Engineer: Which surface of the target does the binder cover? The target is a 4Fe-4S cluster-binding domain-containing protein from Chloracidobacterium sp., and the binder is a nanobody.

Target sequence: MKLPTSTDSAFDDNQSIWLYRIYHNSVVDGPGRRSVVQVSGCSIRCPGCYVPDTHDRHNGKLVSVSSIVRKVLSRSAEHDGVTILGGEPFDQAGPVAELVSRLNRFNQQILVYSGNTLETLIARHDPCVDYILPILMF

Starting nanobody: EVQLVESGGGQVETGGSLRLSCQASGSTLIPYLMAWFRQRPGKEREFVATILEDGITTTYGSSVKGRFTISRDNAKSTVYLQMNSLKPEDTAVYYCYALWPYFDSWGQGTQVTVSS

The predicted pose of the binder on its target:
């Protein structure tokens, strides 16, 4: 008997994200009150970055997508949505796409911030990137 | 080897009630959360309700809030969905879901049919 799946069955299960931290109740990381998933690792390394500690992925921990989903959903009654930022979420597009896919199942409003231009992301021709693009914030 | 087995589905008239059960087997771990989803005819699968491992933190889809109640018994590795005031639009295959530390799992589904 096949398992019931939605249109997002193309993403790998059991992935992990280099995670810097999760914080809650932010009113500055998107509309309303946000739970924020801050990833670790950034290949862009912008001069003057406000969060240079996230440039090296090893300043974070490797955490399963399942654990992140659980932590985010523990606050779902208190937040208006979820923001993924960090370092650079598109440096980990595969597991970030899995995270977005799982959170969408639970009716979470999701935004992603990136230091990449839209043009750069489109040019990667990566299905995981393309999955995330509709929720990108500039 | 983790299995989720739903039971309690069936046919009921509008306004009636049903109680779904889903038992997890094949692991001694407690899932981070358990949930119910449903797929109505011609529609994509949609979220119905969640409950975290504390047995207290719950979330409901807007179309079922106030009519459905999720609960769980960790000692029996079982999640329940009490469905009251059923409507024809609640007709769907209901799927049990569990989120484990490193993976998730789905049940095979149980049919609920609400006749007018």
């Amino acid at each position: 008997m096949k398992l019931p799946t939605s249109t997002d069955s193309a993403f790998d299960d059991n992935q992990s994200i280099w995670l810097y931290r999760i914080y809650h109740n932010s009113v500055v990381d998107g509309p309303g009150r946000r739970s924020v998933v801050q990833v670790s690792g950034c290949s862009i390394r912008c001069p003057g970055c406000y969060v240079p500690d996230t440039h090296d992925r090893h300043n974070g921990k490797l955490v399963s997508v399942s654990s992140i989903v659980r932590k985010v959903l523990s606050r779902s009654a208190e937040h208006d949505g979820v923001t993924i930022l960090g370092g650079e979420p598109f440096d980990q597009a595969g597991p970030v796409a899995e995270l977005v896919s799982r959170l969408n199942r639970f009716n979470q409003q999701i935004l992603v911030y990136s230091g990449n231009t839209l043009e750069t992301l489109i040019a990667r021709h990566d299905p995981c990137v393309d999955y995330i693009l509709p929720i990108l914030m500039f | 080897e983790v299995q989720l087995v739903e039971s309690g589905g069936g046919q009921v008239e509008t306004g009636g009630s049903l109680r779904l059960s889903c038992q997890a087997s094949g692991s001694t771990l407690i899932p981070y959360l358990m949930a119910w989803f449903r797929q109505r005819p011609g529609k994509e699968r949609e979220f119905v309700a969640t409950i975290l491992e504390d047995g207290i933190t719950t979330t409901y889809g807007s179309s079922v809030k106030g009519r459905f109640t999720i609960s769980r018994d960790n000692a029996k590795s079982t999640v329940y969905l009490q469905m009251n005031s059923l409507k024809p639009e609640d007709t769907a295959v209901y799927y049990c879901y569990a989120l484990w530390p490193y993976f998730d799992s789905w049940g095979q589904g149980t049919q609920v049919t609400v006749s007018s």

Analyst: It covers a mostly helical face, where serines and arginines lie alongside the target's nonpolar V69 and F106. All three CDR loops take part, as does the framework. Every structure and binding effect described here is computed, not measured.

Engineer: Each step modifies the current lead, initially that starting nanobody. What does E53Y do?

Analyst: It brings a large predicted loss. E53 in CDR2 forms a salt bridge with the target's R70, and with tyrosine the nanobody cannot be placed reliably. Losing the negative charge is a likely cause.

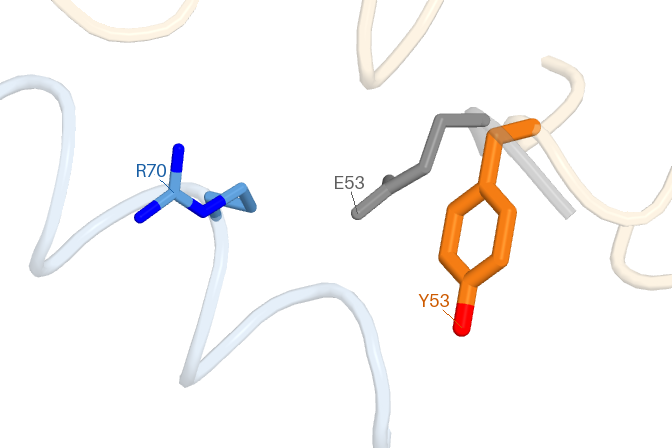
E53Y beside target R70, with the old side chain in gray, the new one in orange and the target residue in blue. These views use one predicted model apiece and draw its polar contacts as dashes; a bond that most other predictions lack is treated as absent in the text.

Engineer: And Y32K+F103R?

Analyst: That variant is expected to be a much weaker binder. Y32 in CDR1 rests against target S66, S67 and R70, while F103 in CDR3 only grazes target N14 and S66. No dependable binding arrangement remains. Lysine may be repelled by R70, but either swap could be responsible.

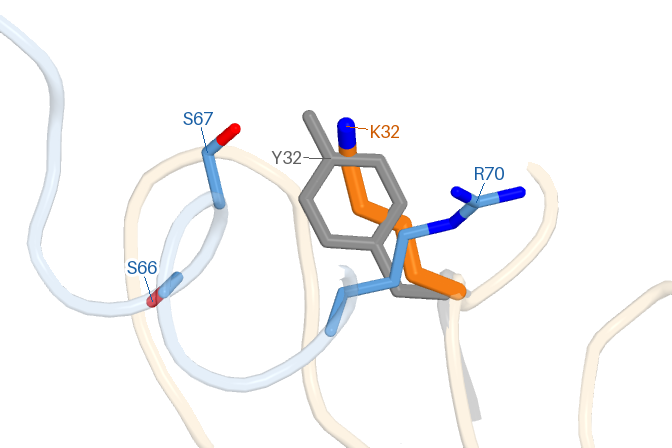
Y32K overlaid on the earlier design's pose, with target S66, S67 and R70.

Engineer: What about E53Q+P101Q?

Analyst: The modelled interface deteriorates sharply. Glutamine at 53 keeps roughly glutamate's shape but cannot form its salt bridge to target R70. P101 in CDR3 has a backbone hydrogen bond to target S64. The variant's placement is uncertain, and the two effects cannot be separated.

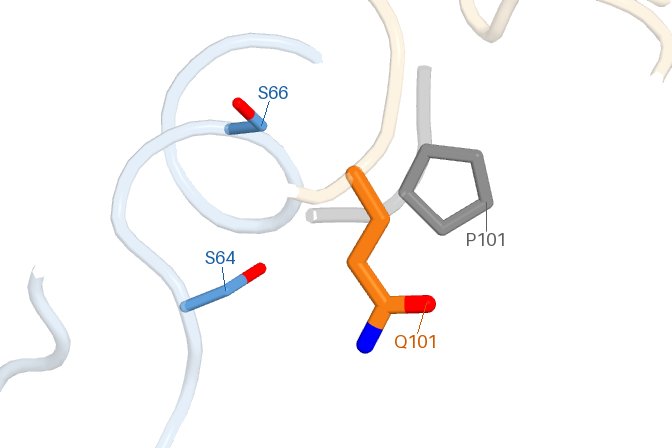
P101Q with target S64 and S66.

Engineer: How does P101L fare on its own?

Analyst: It is predicted to be very harmful. Leucine could in principle keep a backbone bond to target S64, yet no convincing complex emerges. Proline's ring restricts the backbone, so it may hold CDR3 in the shape this contact needs.

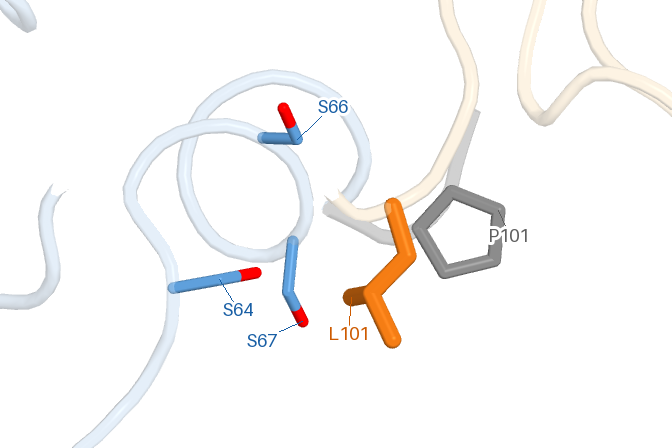
P101L with target S64, S66 and S67.

Engineer: What happens with Y32D+F103Y?

Analyst: There is a predicted loss. A short acid replaces the ring lying on target S66, S67 and R70, and the binder's peripheral F103 gains a hydroxyl. The new contacts are unclear, but any attraction between aspartate and R70 apparently falls short of paying for the changes.

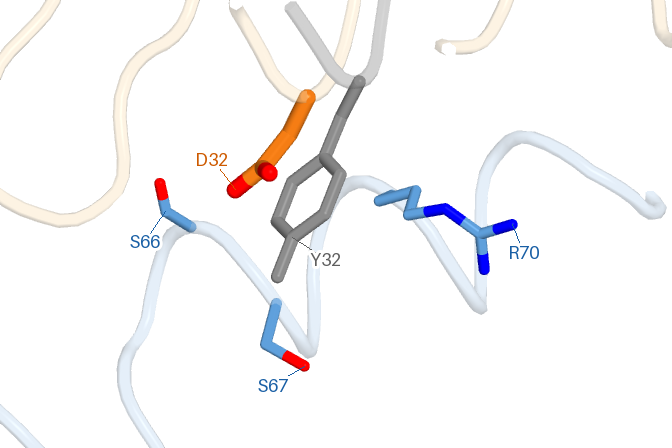
Y32D with target S66, S67 and R70.

Engineer: And Y32L+D104G?

Analyst: This pair is predicted to be strongly deleterious. Leucine lacks tyrosine's flat ring, while glycine removes the salt bridge from D104 in CDR3 to target R105. It also removes a like charge near target D13, but the nanobody still finds no reliable position. Either swap may contribute.

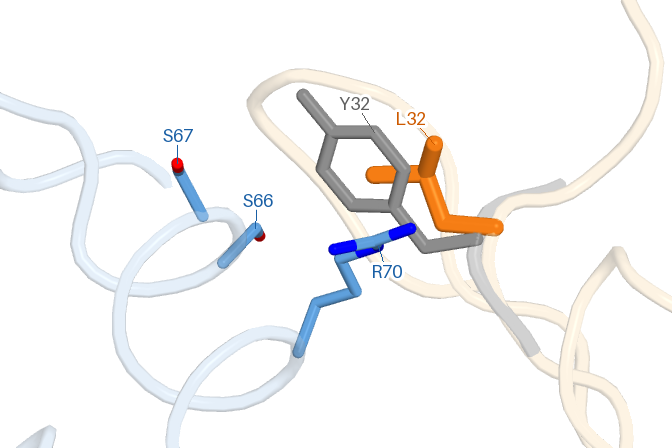
Y32L overlaid on the earlier design's pose, with target S66, S67 and R70.

Engineer: What comes of Y102R+D104E?

Analyst: The modelled interface improves, and both swaps enter the current lead. The nanobody shifts on the target. Its Y102 lies against target S64, whereas the replacement arginine only brushes target Q15 and S66. The longer E104 forms salt bridges with both R102 and R105 of the target, though it now sits near the target's acidic E98 instead of D13. The added pairing could help, but this step isolates neither swap.

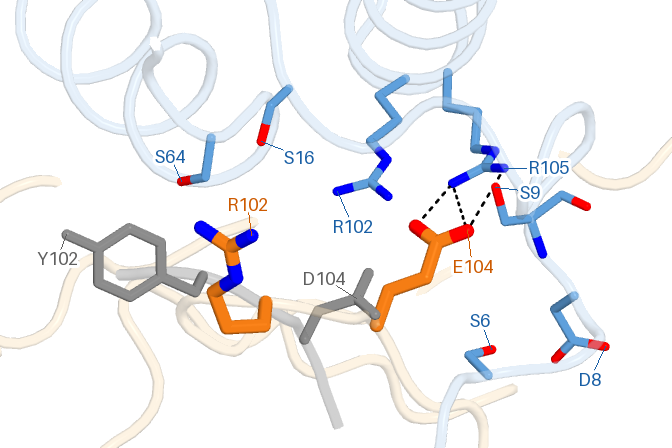
Y102R+D104E with target residues including S64, R102 and R105.

Engineer: How about S27D+E104P?

Analyst: The predicted loss is large. S27 in CDR1 has no consistent target contact, whereas proline at 104 gives up the salt bridges to target R102 and R105 and constrains the backbone. That makes proline the likelier cause, though the variant has no trustworthy placement and S27D may contribute.

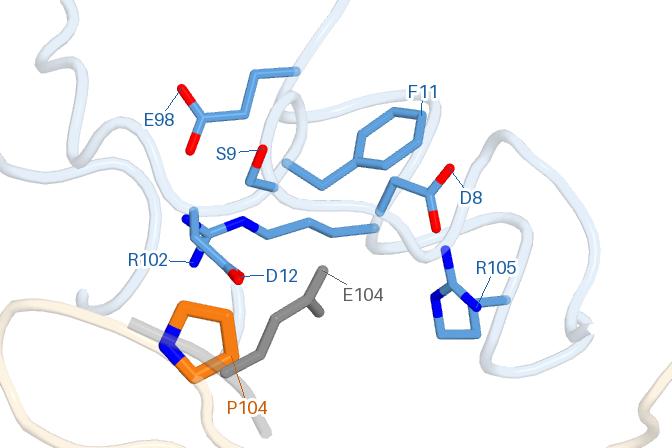
E104P with target residues including E98, R102 and R105.

Engineer: What does L52F do?

Analyst: It is predicted to be beneficial and joins the current lead. In CDR2, leucine contacts target S74, while phenylalanine spreads across R70, L73 and S74. The broad ring probably covers the nonpolar parts of this helix better. That seems to outweigh the contacts lost between binder F47 and target N107, and between binder T50 and target F106.

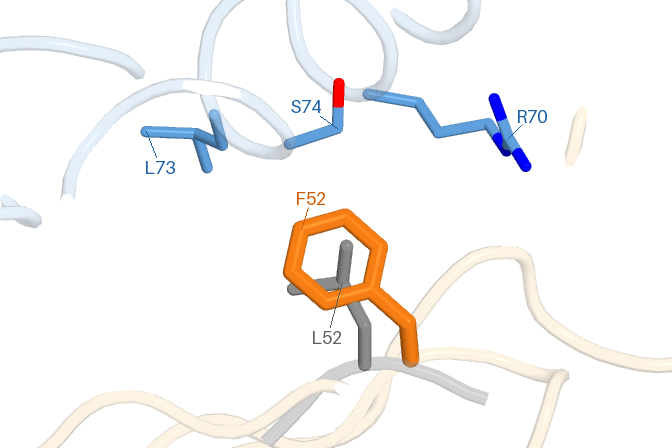
L52F with target R70, L73 and S74.

Engineer: And F52Y?

Analyst: Tyrosine is expected to make a far weaker binder. The packing on target R70, L73 and S74 gives way to an uncertain arrangement. Only a hydroxyl is added, so perhaps that polar group lacks room or a hydrogen-bonding partner.

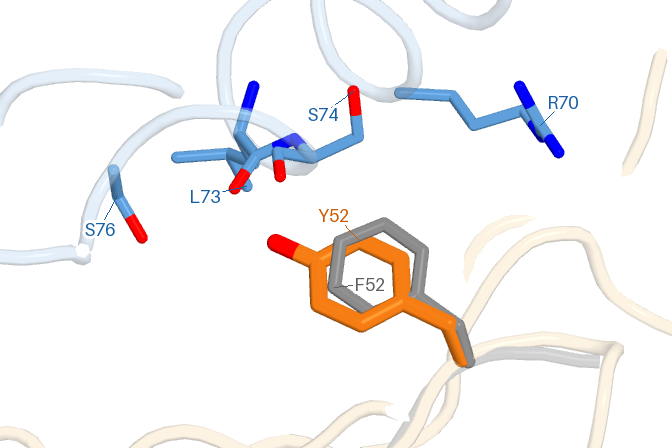
F52Y overlaid on the earlier design's pose, with target R70, L73, S74 and S76.

Engineer: What about R102V in the binder's CDR3?

Analyst: It is predicted to be harmful. Arginine skims target D13 and S66, and valine skims those and N14. Such light contacts do not explain the result, although arginine's attraction to the acidic D13 might matter.

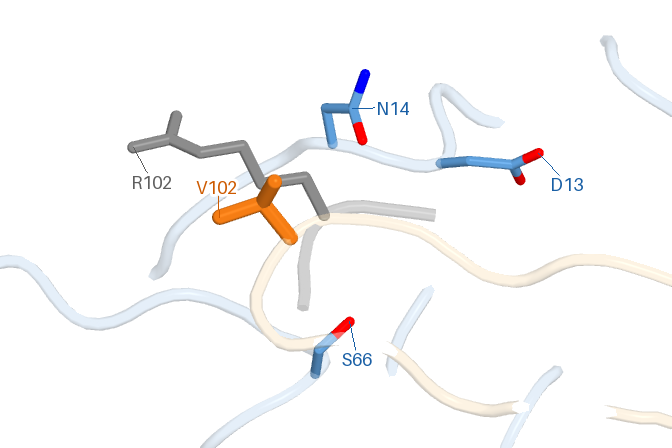
Binder R102V with target D13, N14 and S66.

Engineer: How does F52Q compare with the current lead?

Analyst: The modelled interface deteriorates. Glutamine makes only glancing contact with target R70, L73 and S74, although binder T50 regains target F106. A flexible polar chain seems a poor substitute for the ring's packing surface.

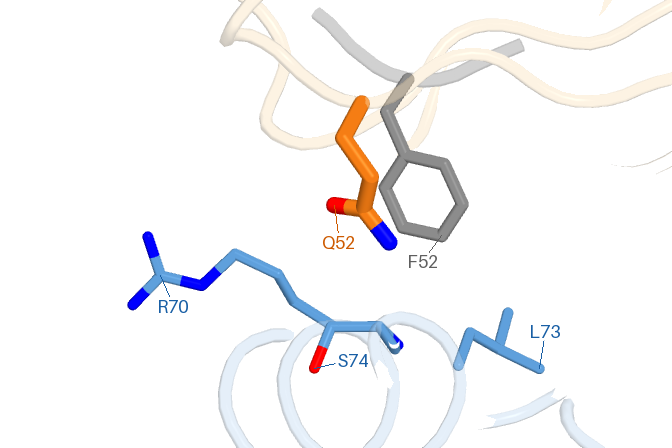
F52Q with target R70, L73 and S74.

Engineer: And F52I+Y97F?

Analyst: Together they give a large predicted loss. Isoleucine reaches only target S74, while position 97 in CDR3 stays against target F106 without its hydroxyl. Binder T50, T57 and T59 pick up contacts with target F106, S74 and S76, respectively, and binder E104 is no longer close to target E98. However, the bond from binder P101 to target S64 disappears. That and the reduced packing at 52 may dominate, but neither swap can be blamed alone.

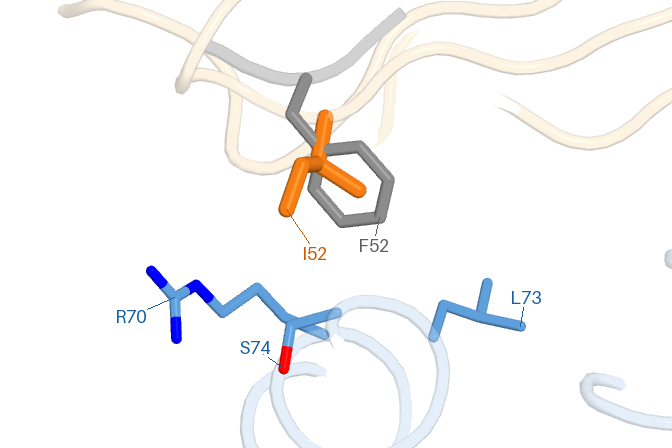
F52I with target R70, L73 and S74.

Engineer: What follows from P101H+R102N?

Analyst: The expected result is a much weaker binder. Histidine loses the backbone bond to target S64 and sits loosely by S64, S66 and S67. Asparagine gains a backbone hydrogen bond to target N14, but binder Y32 comes off target S66 and S67, and binder L99 off S66. The disturbance appears to spread from CDR3 to CDR1.

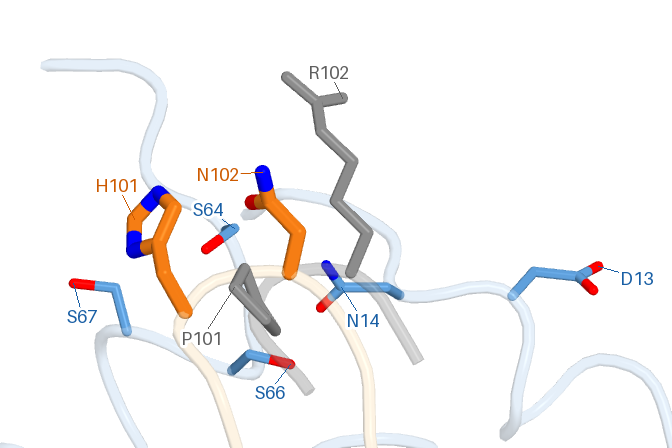
P101H+R102N with target D13, N14, S64, S66 and S67.

Engineer: What about P101G?

Analyst: It is predicted to be highly deleterious. The arrangement with a backbone bond to target S64 is replaced by no well-defined complex. Since tiny glycine and bulky leucine both fare badly, proline's rigidity probably matters more than its size.

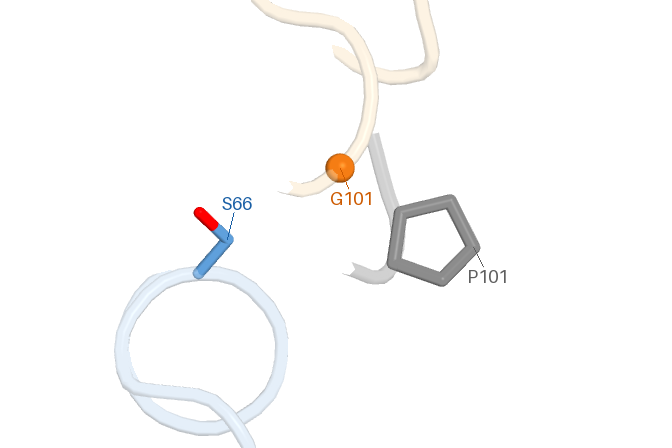
P101G with target S66.

Engineer: And E104D?

Analyst: It is predicted to be neutral, and the current lead keeps E104. Aspartate preserves the salt bridges to target R102 and R105, the packing on that R102 and the proximity to target E98. Either acid therefore seems adequate here, which suggests that the earlier paired gain is not simply due to glutamate's length.

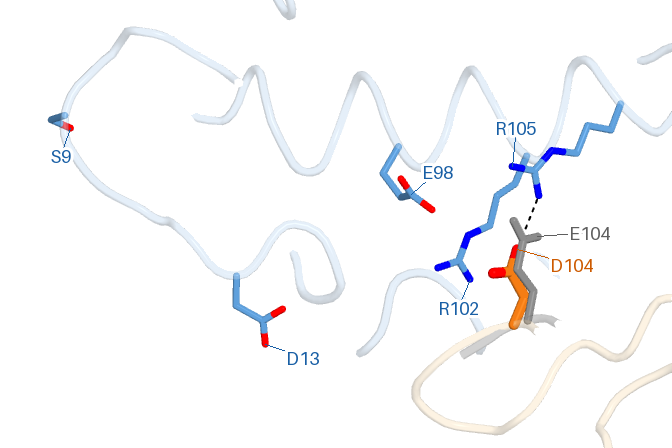
E104D with target residues including E98, R102 and R105.

Engineer: Which design comes out best overall?

Analyst: The one carrying L52F+Y102R+D104E. It is expected to be a much stronger binder than the start, with moderate confidence in its modelled interface.

Final sequence: EVQLVESGGGQVETGGSLRLSCQASGSTLIPYLMAWFRQRPGKEREFVATIFEDGITTTYGSSVKGRFTISRDNAKSTVYLQMNSLKPEDTAVYYCYALWPRFESWGQGTQVTVSS

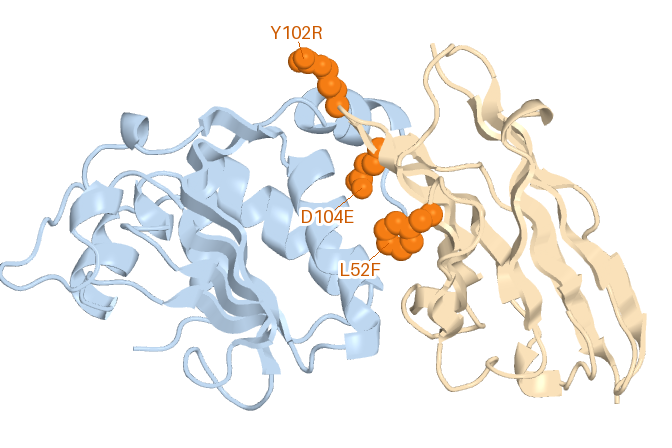
The whole final complex, with the target pale blue, the binder pale orange and the side chains of L52F+Y102R+D104E as orange spheres.

Engineer: So what does this target want from a binder?

Analyst: The predictions favor phenylalanine at binder position 52, against target R70, L73 and S74. They favor acids facing the target's arginines: glutamate at 53 for R70, and glutamate or aspartate at 104 for R102 and R105. Proline is preferred at binder 101, where the backbone bonds to target S64, and arginine over valine at binder 102, for less clear reasons.

Binder Y32 looks worth keeping over target S66, S67 and R70, though it only ever changes alongside another residue. Binder L33, A35, F37, F47 and Y97 surround target F106 with nonpolar and aromatic side chains, while binder L99 and W100 hold the region around target S66. Their importance is inferred from contacts alone.

The predictions argue against polar groups or smaller side chains at 52, against removing the negative charge at 53 or 104, and against replacing the proline at 101.